# Nanobody variants against a Nif11 domain-containing protein

A tryptophan on a helix marks the binding site of this Nif11 domain-containing protein from Bacteroidota, with a tyrosine and two arginines nearby. All structures and binding changes described here are computational predictions, not experimental observations.

Target sequence: MAIDKAITFVKRATSESDFRKACYRAPSRESLLEEKGFTEVEFDDAINMQLVKCQTYEQAEVYQQIRMWFLSL

Starting nanobody (VHH): QGQLVESGGGLVQPGGSLRLSCADAGSFSRAVELGWYRQAPGKERELVARIMNLGDLDFADFVKGRFTISRDNAKSTLYLQMNSLKPEDTAMYYCAKKEVISPRSPSDYWGQGTRVTVSA

Co-folded model of the target and the binder:
């Protein structure tokens, strides 16, 4: 259940700039995790699940950039 | 602290413009955020504008429409073009760079600031 929420979050963060911009308004990363209903471990797992599906280094770089983006919040 | 140096501040009349620069002795290649923050006397430091690693531009509500932010990666320089300046924009302006060196330990680098005074 929570891993499914993390996967959805990663997919939206990758493709929707308005979704990312809304995240900038969260008071903290901790509050964002609580609001979205998943943990940092589940976020990391979701990123890794997307990484193993990548066919090119360019595709993998997108998810590494999303990981770094999330860690900056 | 990082090795960021701001310049371009000064005294300007209301309605005027200034262009701030922030030179980085290092590189922007690992930056997840490059931004400008400001602090007026007696107030907390607050975001003005930032560029995120995914290309998003994030401006504080008070800035919308008046300022633009840009970067020159070849010169490792971040810029803030400030137009239509108001007295309430008077503050010390700081350049900031955030790098994520490890997954749980981001590093924040700050400059020493450049002063902007908007006064009739």
């Amino acid at each position: 259940m929570a891993i499914d929420k993390a996967i959805t979050f990663v997919k939206r963060a990758t493709s929707e700039s308005d979704f990312r911009k809304a995240c900038y308004r969260a008071p903290s990363r901790e509050s964002l995790l609580e609001e979205k209903g998943f943990t940092e471990v589940e976020f990391d797992d979701a990123i890794n699940m997307q990484l193993v599906k990548c066919q090119t280094y360019e595709q993998a770089e997108v998810y590494q950039q999303i990981r770094m983006w999330f860690l900056s919040l | 602290q990082g090795q960021l140096v701001e310049s371009g501040g000064g005294l300007v009349q209301p309605g005027g413009s200034l262009r701030l620069s922030c030179a980085d002795a290092g590189s922007f290649s690992r930056a997840v955020e490059l931004g400008w923050y400001r602090q007026a006397p007696g107030k907390e430091r607050e975001l003005v504008a930032r560029i995120m690693n995914l290309g998003d531009l994030d401006f504080a509500d008070f800035v919308k429409g008046r300022f633009t932010i840009s970067r020159d990666n070849a010169k490792s320089t971040l810029y803030l073009q400030m137009n239509s300046l108001k007295p309430e924009d008077t503050a010390m302006y700081y350049c900031a760079k955030k790098e994520v060196i490890s997954p749980r330990s981001p590093s924040d680098y700050w400059g020493q600031g450049t002063r902007v005074t908007v006064s009739a």

Numbering runs sequentially along each chain. In the starting binder's CDR2, Met52 lies against target Tyr24, Asn53 hydrogen-bonds to Gln65, and Leu54 touches the tryptophan, Trp69. Binder Asp56 and Asp58 form salt bridges with target Arg20 and Arg25. CDR1 and CDR3 meet the target helix around Met68 and Ser72.

Trial 1. Introducing Asn53→Ala, Leu54→Phe and Val100→Tyr into the binder sharply lowers its predicted affinity. Alanine cannot make the side-chain hydrogen bonds to target Gln65, and the two rings may crowd surfaces that smaller side chains fit. No reliable pose is available to check this, and the start remains the working design.

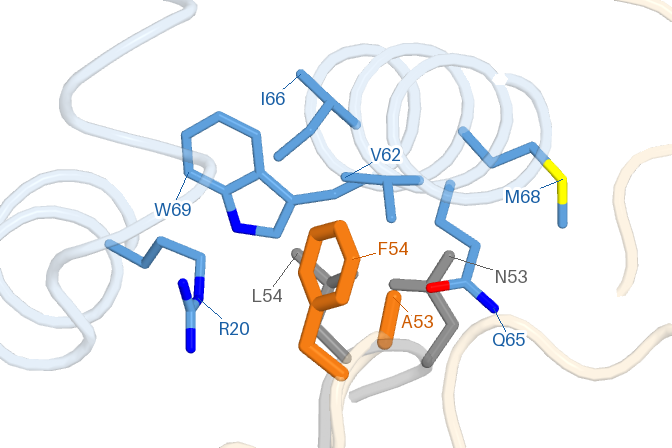
Leu54→Phe and Asn53→Ala near target Gln65 and Trp69, with old side chains gray, new ones orange and target residues blue. Only one of the repeated predictions is pictured each time, with dashes for its possible hydrogen bonds; a bond that most other predictions lack is treated as absent in the text.

Trial 2. Modeling suggests that with Asn53→Gly, Asp56→Ala and Lys98→Tyr the binder loses much of its affinity. The original side chains make polar contacts with target Gln65, Arg20, Tyr24 and Ser72. The variant's placement is uncertain, and no one mutation can be blamed.

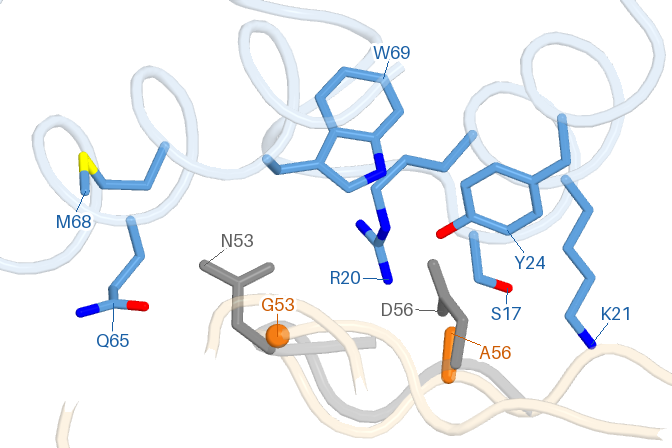
Asn53→Gly and Asp56→Ala, laid onto the earlier pose, near target Arg20, Tyr24 and Gln65.

Trial 3. Predicted affinity with Asp58→Trp and Lys98→Asn is severely compromised. Tryptophan removes the charge that pairs with target Arg25, and asparagine may be too short to reach the Ser72 backbone. Both explanations are inferences, as the variant has no dependable pose.

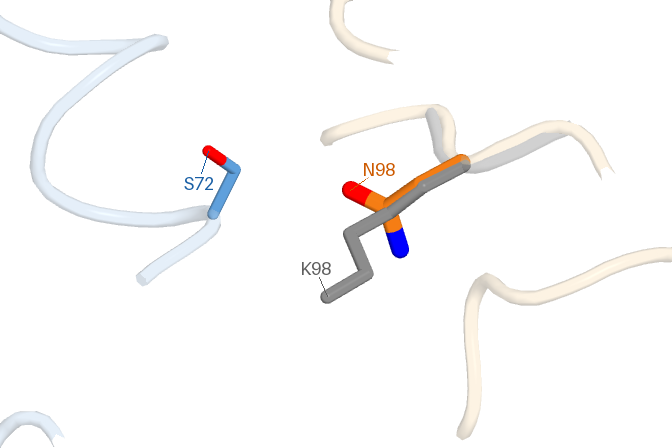
Lys98→Asn, laid onto the earlier pose, beside target Ser72.

Trial 4. Here Leu54→Gln with Asp108→Glu raises predicted binding. Glutamine keeps leucine's packing against target Arg20, Ile66 and Trp69 but gives up Gln65, while binder position 108 has no steady contact before or after. The contacts do not explain the gain. Both mutations enter the working design.

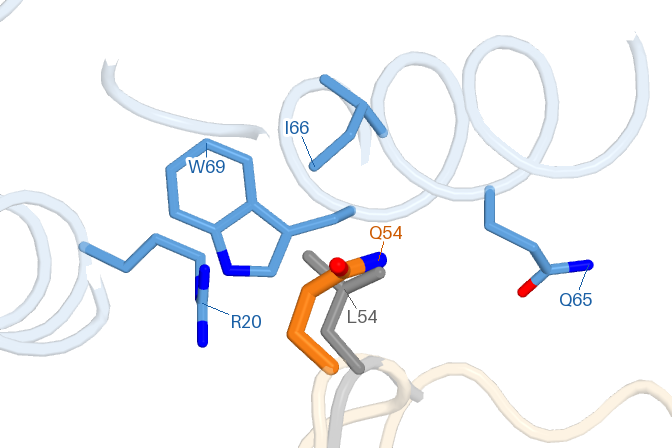
Leu54→Gln among target Arg20, Gln65, Ile66 and Trp69.

Trial 5. The computed effect of Asp56→Arg on binding is strongly unfavorable. The aspartate forms a salt bridge with target Arg20, hydrogen-bonds to Tyr24 and rests against both. Reversing its charge probably turns attraction into repulsion, and no convincing complex emerges.

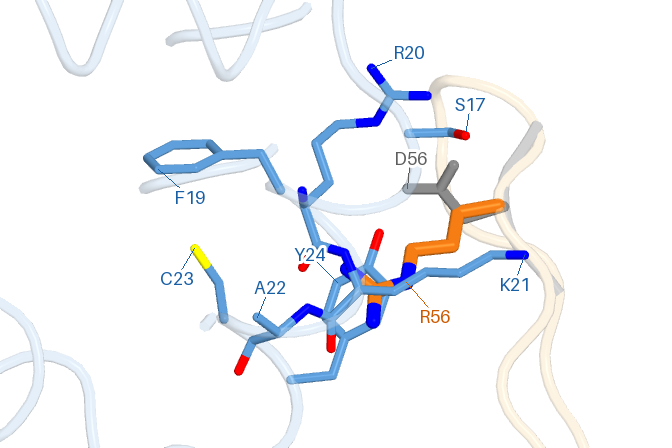
Asp56→Arg, laid onto the earlier pose, near target Arg20, Lys21 and Tyr24.

Trial 6. Introducing Met52→Leu, Gln54→Trp and Val100→Tyr greatly lowers modeled affinity. In the working design, Met52 and Gln54 both touch target Trp69, and Val100 sits against Met68, Leu71 and Ser72. Added branching and bulk may spoil these fits, though the new geometry is unresolved.

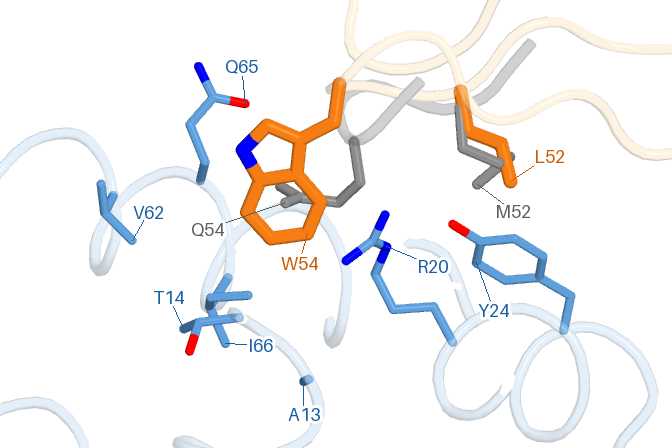
Gln54→Trp and Met52→Leu near target Arg20, Tyr24 and Ile66.

Trial 7. Modeling suggests that Asp56→Val costs the binder much of its affinity. Valine is close to aspartate in size but can neither pair with target Arg20 nor hydrogen-bond to Tyr24. Although its pose is uncertain, the result implies that losing these interactions is damaging even without charge reversal.

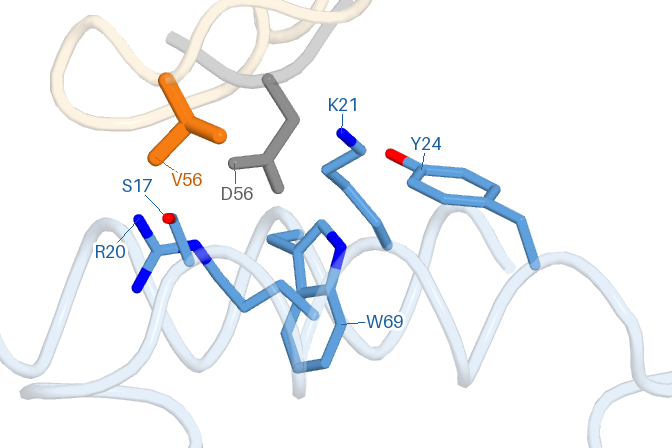
Asp56→Val near target Arg20, Tyr24 and Trp69.

Trial 8. With Gln54→Trp and Asp58→Trp, expected affinity is badly compromised. Binder Gln54 fits among target Arg20, Ile66 and Trp69, and Asp58 lies against Tyr24. Two indole rings may be too much for these spaces, but the model cannot place the variant reliably.

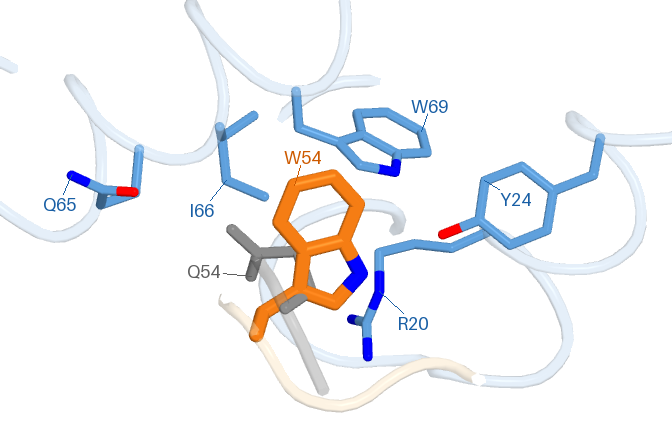
Gln54→Trp, laid onto the earlier pose, near target Arg20, Ile66 and Trp69.

Trial 9. Here Met52→Leu with Asp56→Val lowers predicted binding steeply. The carboxylate facing target Arg20 is again missing, and no clear pose results. Since the valine is very costly alone, this says little about how leucine suits target Tyr24 and Trp69.

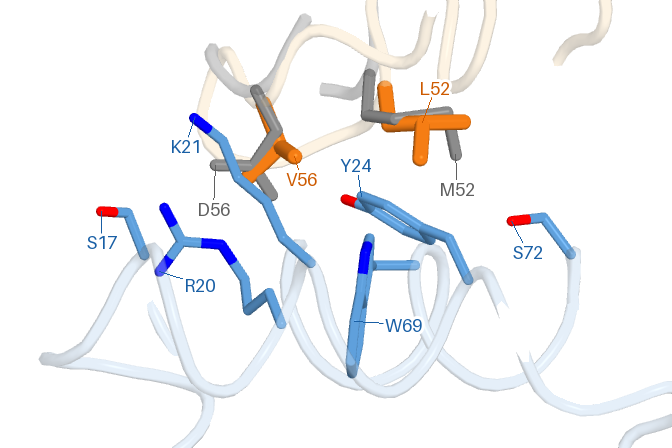
Asp56→Val and Met52→Leu, laid onto the earlier pose, near target Arg20, Tyr24 and Trp69.

Trial 10. The predicted effect of Glu33→Gln on binding is favorable. This CDR1 glutamate has no steady target contact, whereas glutamine nestles against target Ser72 and hydrogen-bonds to its backbone and side chain. The amide can donate hydrogen bonds where a carboxylate cannot, which plausibly explains the gain. Gln33 joins the working design.

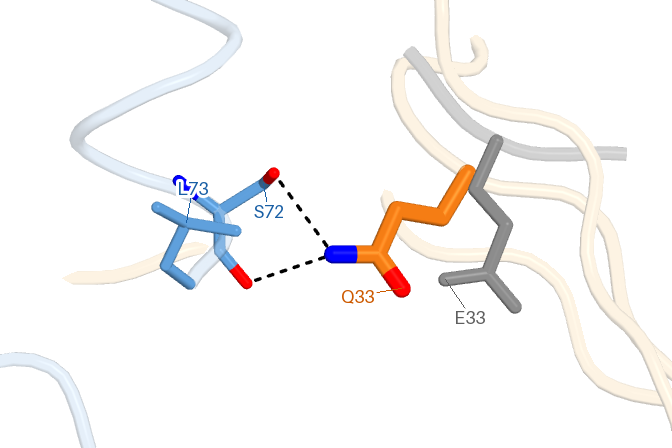
Glu33→Gln beside target Ser72 and Leu73.

Trial 11. Introducing Arg50→Ala, Asp56→Gly and Pro106→Met sharply reduces computed affinity. Binder Arg50 only grazes target Tyr24, as Pro106 does Leu71 and Ser72. Losing Asp56's bonds to target Arg20 and Tyr24 is the likeliest cause, although the mutations come together and the pose is unreliable.

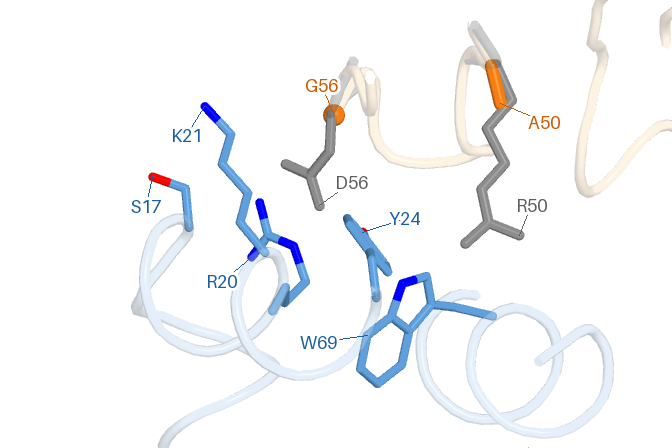
Asp56→Gly and Arg50→Ala, laid onto the earlier pose, near target Arg20 and Tyr24.

Trial 12. Modeling suggests that with Gln33→Thr, Arg104→Leu and Pro106→Tyr the binder suffers a large loss of affinity. The shorter threonine loses the hydrogen bonds to target Ser72. The new leucine merely brushes target Leu71, and the tyrosine Arg29 and Leu71. Elsewhere, binder Lys98 gains packing against Ser72, while Gln54 loses it against Ile66.

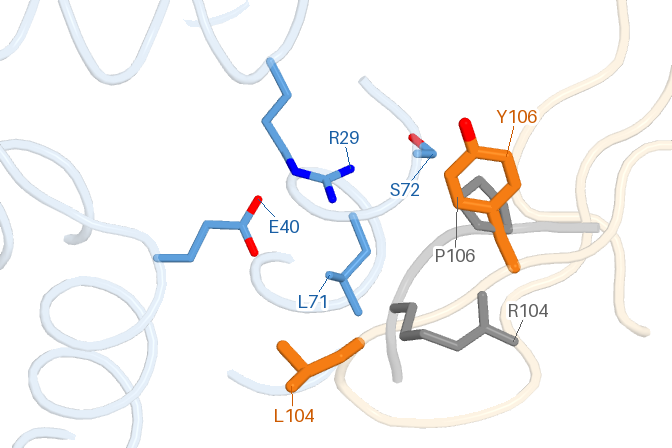
Pro106→Tyr and Arg104→Leu near target Arg29, Glu40 and Leu71.

Trial 13. Predicted affinity with Asp58→Leu and Phe59→Tyr is heavily compromised. In the working design, Asp58 rests on target Tyr24 and forms a salt bridge with Arg25, which Phe59 only skims. The lost charge pair is the more probable cause, but there is no trustworthy pose to confirm it.

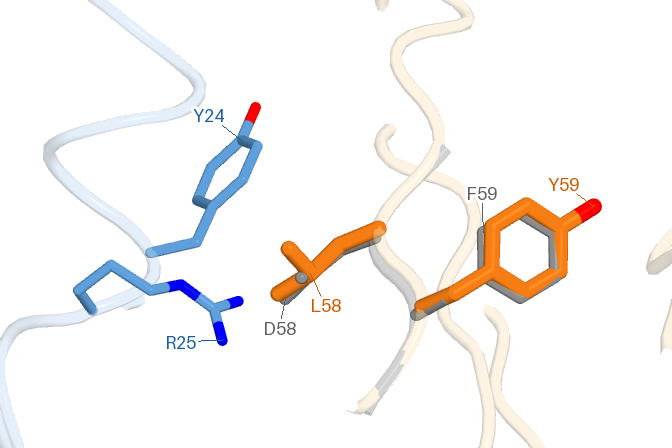
Asp58→Leu and Phe59→Tyr, laid onto the earlier pose, beside target Tyr24 and Arg25.

Trial 14. Here Val32→Gly, Met52→Phe and Gln54→Leu together raise predicted binding. Phenylalanine meets target Tyr24 and Trp69 as methionine does, perhaps matching their rings better, and leucine regains contact with Gln65. Glycine gives up most of valine's contact with target Met68 and Ser72. Binder Arg50 gains a hydrogen bond to the Tyr24 backbone, while Gln33 keeps only its bond to the Ser72 backbone. All three mutations are carried forward, their separate contributions unknown.

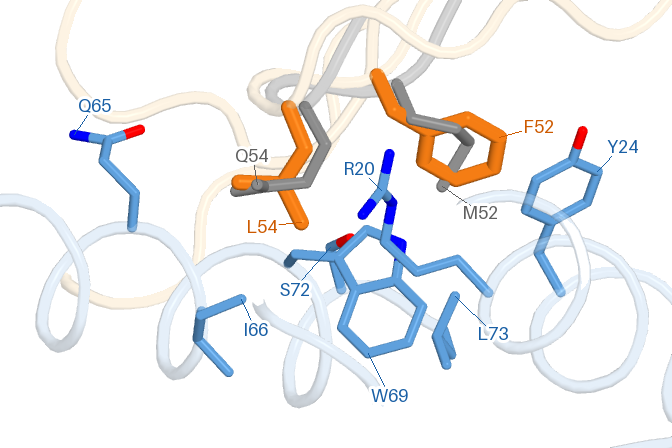
Gln54→Leu and Met52→Phe near target Tyr24, Gln65 and Trp69.

Trial 15. The modeled effect of Gly32→Ala, Phe52→Met and Asn53→Ile on binding is unfavorable. Isoleucine lies against target Gln65, Met68 and Trp69 but lacks asparagine's hydrogen bonds. Alanine and methionine keep their predecessors' contacts. Binder Arg50 loses its bond to the Tyr24 backbone, and Gln33's renewed bond to the Ser72 side chain apparently does not compensate.

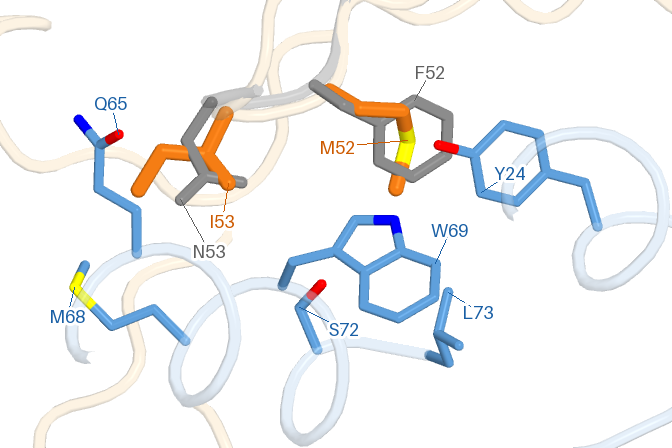
Asn53→Ile and Phe52→Met near target Tyr24, Gln65, Met68 and Trp69.

Trial 16. Introducing Gln33→Ser, Phe52→Met and Asn53→Ile greatly lowers predicted affinity. Methionine still meets target Tyr24 and Trp69, but isoleucine contacts only Trp69, and serine loses the bond to the Ser72 backbone. The steeper fall than in trial 15 suggests that Gln33's reach matters, though the two variants also differ at position 32.

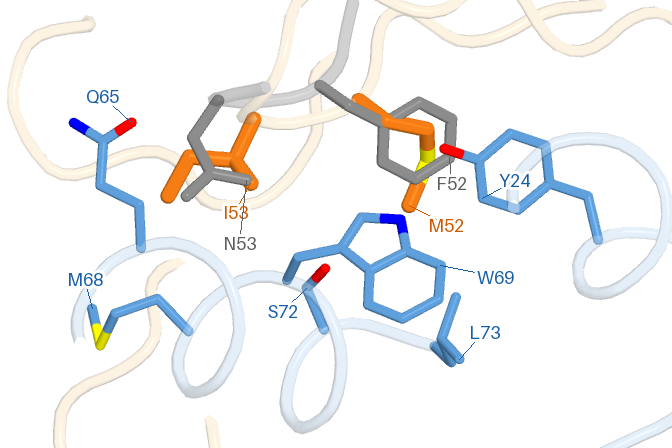
Asn53→Ile and Phe52→Met near target Tyr24, Gln65, Trp69 and Ser72.

The best design overall comes from trial 14 and is predicted to bind far better than the start. Its net mutations are Val32→Gly, Glu33→Gln, Met52→Phe and Asp108→Glu, with position 54 back to leucine.

Final sequence: QGQLVESGGGLVQPGGSLRLSCADAGSFSRAGQLGWYRQAPGKERELVARIFNLGDLDFADFVKGRFTISRDNAKSTLYLQMNSLKPEDTAMYYCAKKEVISPRSPSEYWGQGTRVTVSA

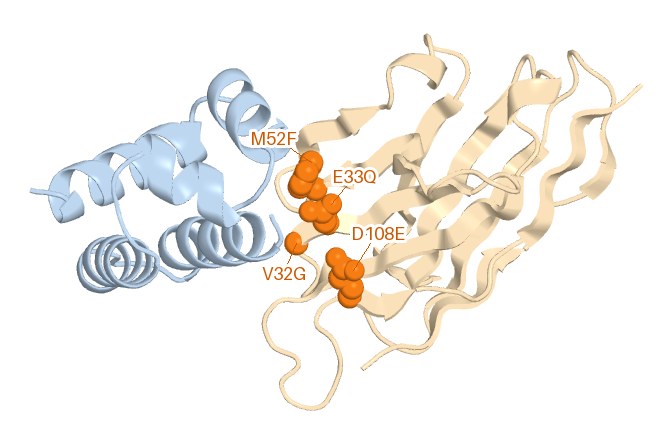
The final complex, with the target pale blue, the binder pale orange and side chains that differ from the start as orange spheres.

The predictions favor a binder whose CDR2 carries the interface, combining acidic residues with close packing. Asp56, opposite target Arg20, has the most direct support, and Asp58 appears to serve Arg25 likewise. Around target Tyr24, Gln65 and Trp69, the favored combination is phenylalanine at 52, a hydrogen-bonding asparagine at 53 and a medium-sized leucine or glutamine at 54. Outside CDR2, glutamine at 33 offers a neutral donor long enough to reach target Ser72, while Lys98 and Val100 cover Ser72, Met68 and Leu71.

The predictions argue most clearly against replacing Asp56. Removing the acid at 58, losing the amide at 53, shortening residue 33 and placing aromatic rings at 54 or 100 also look unfavorable, though each is seen only alongside other mutations.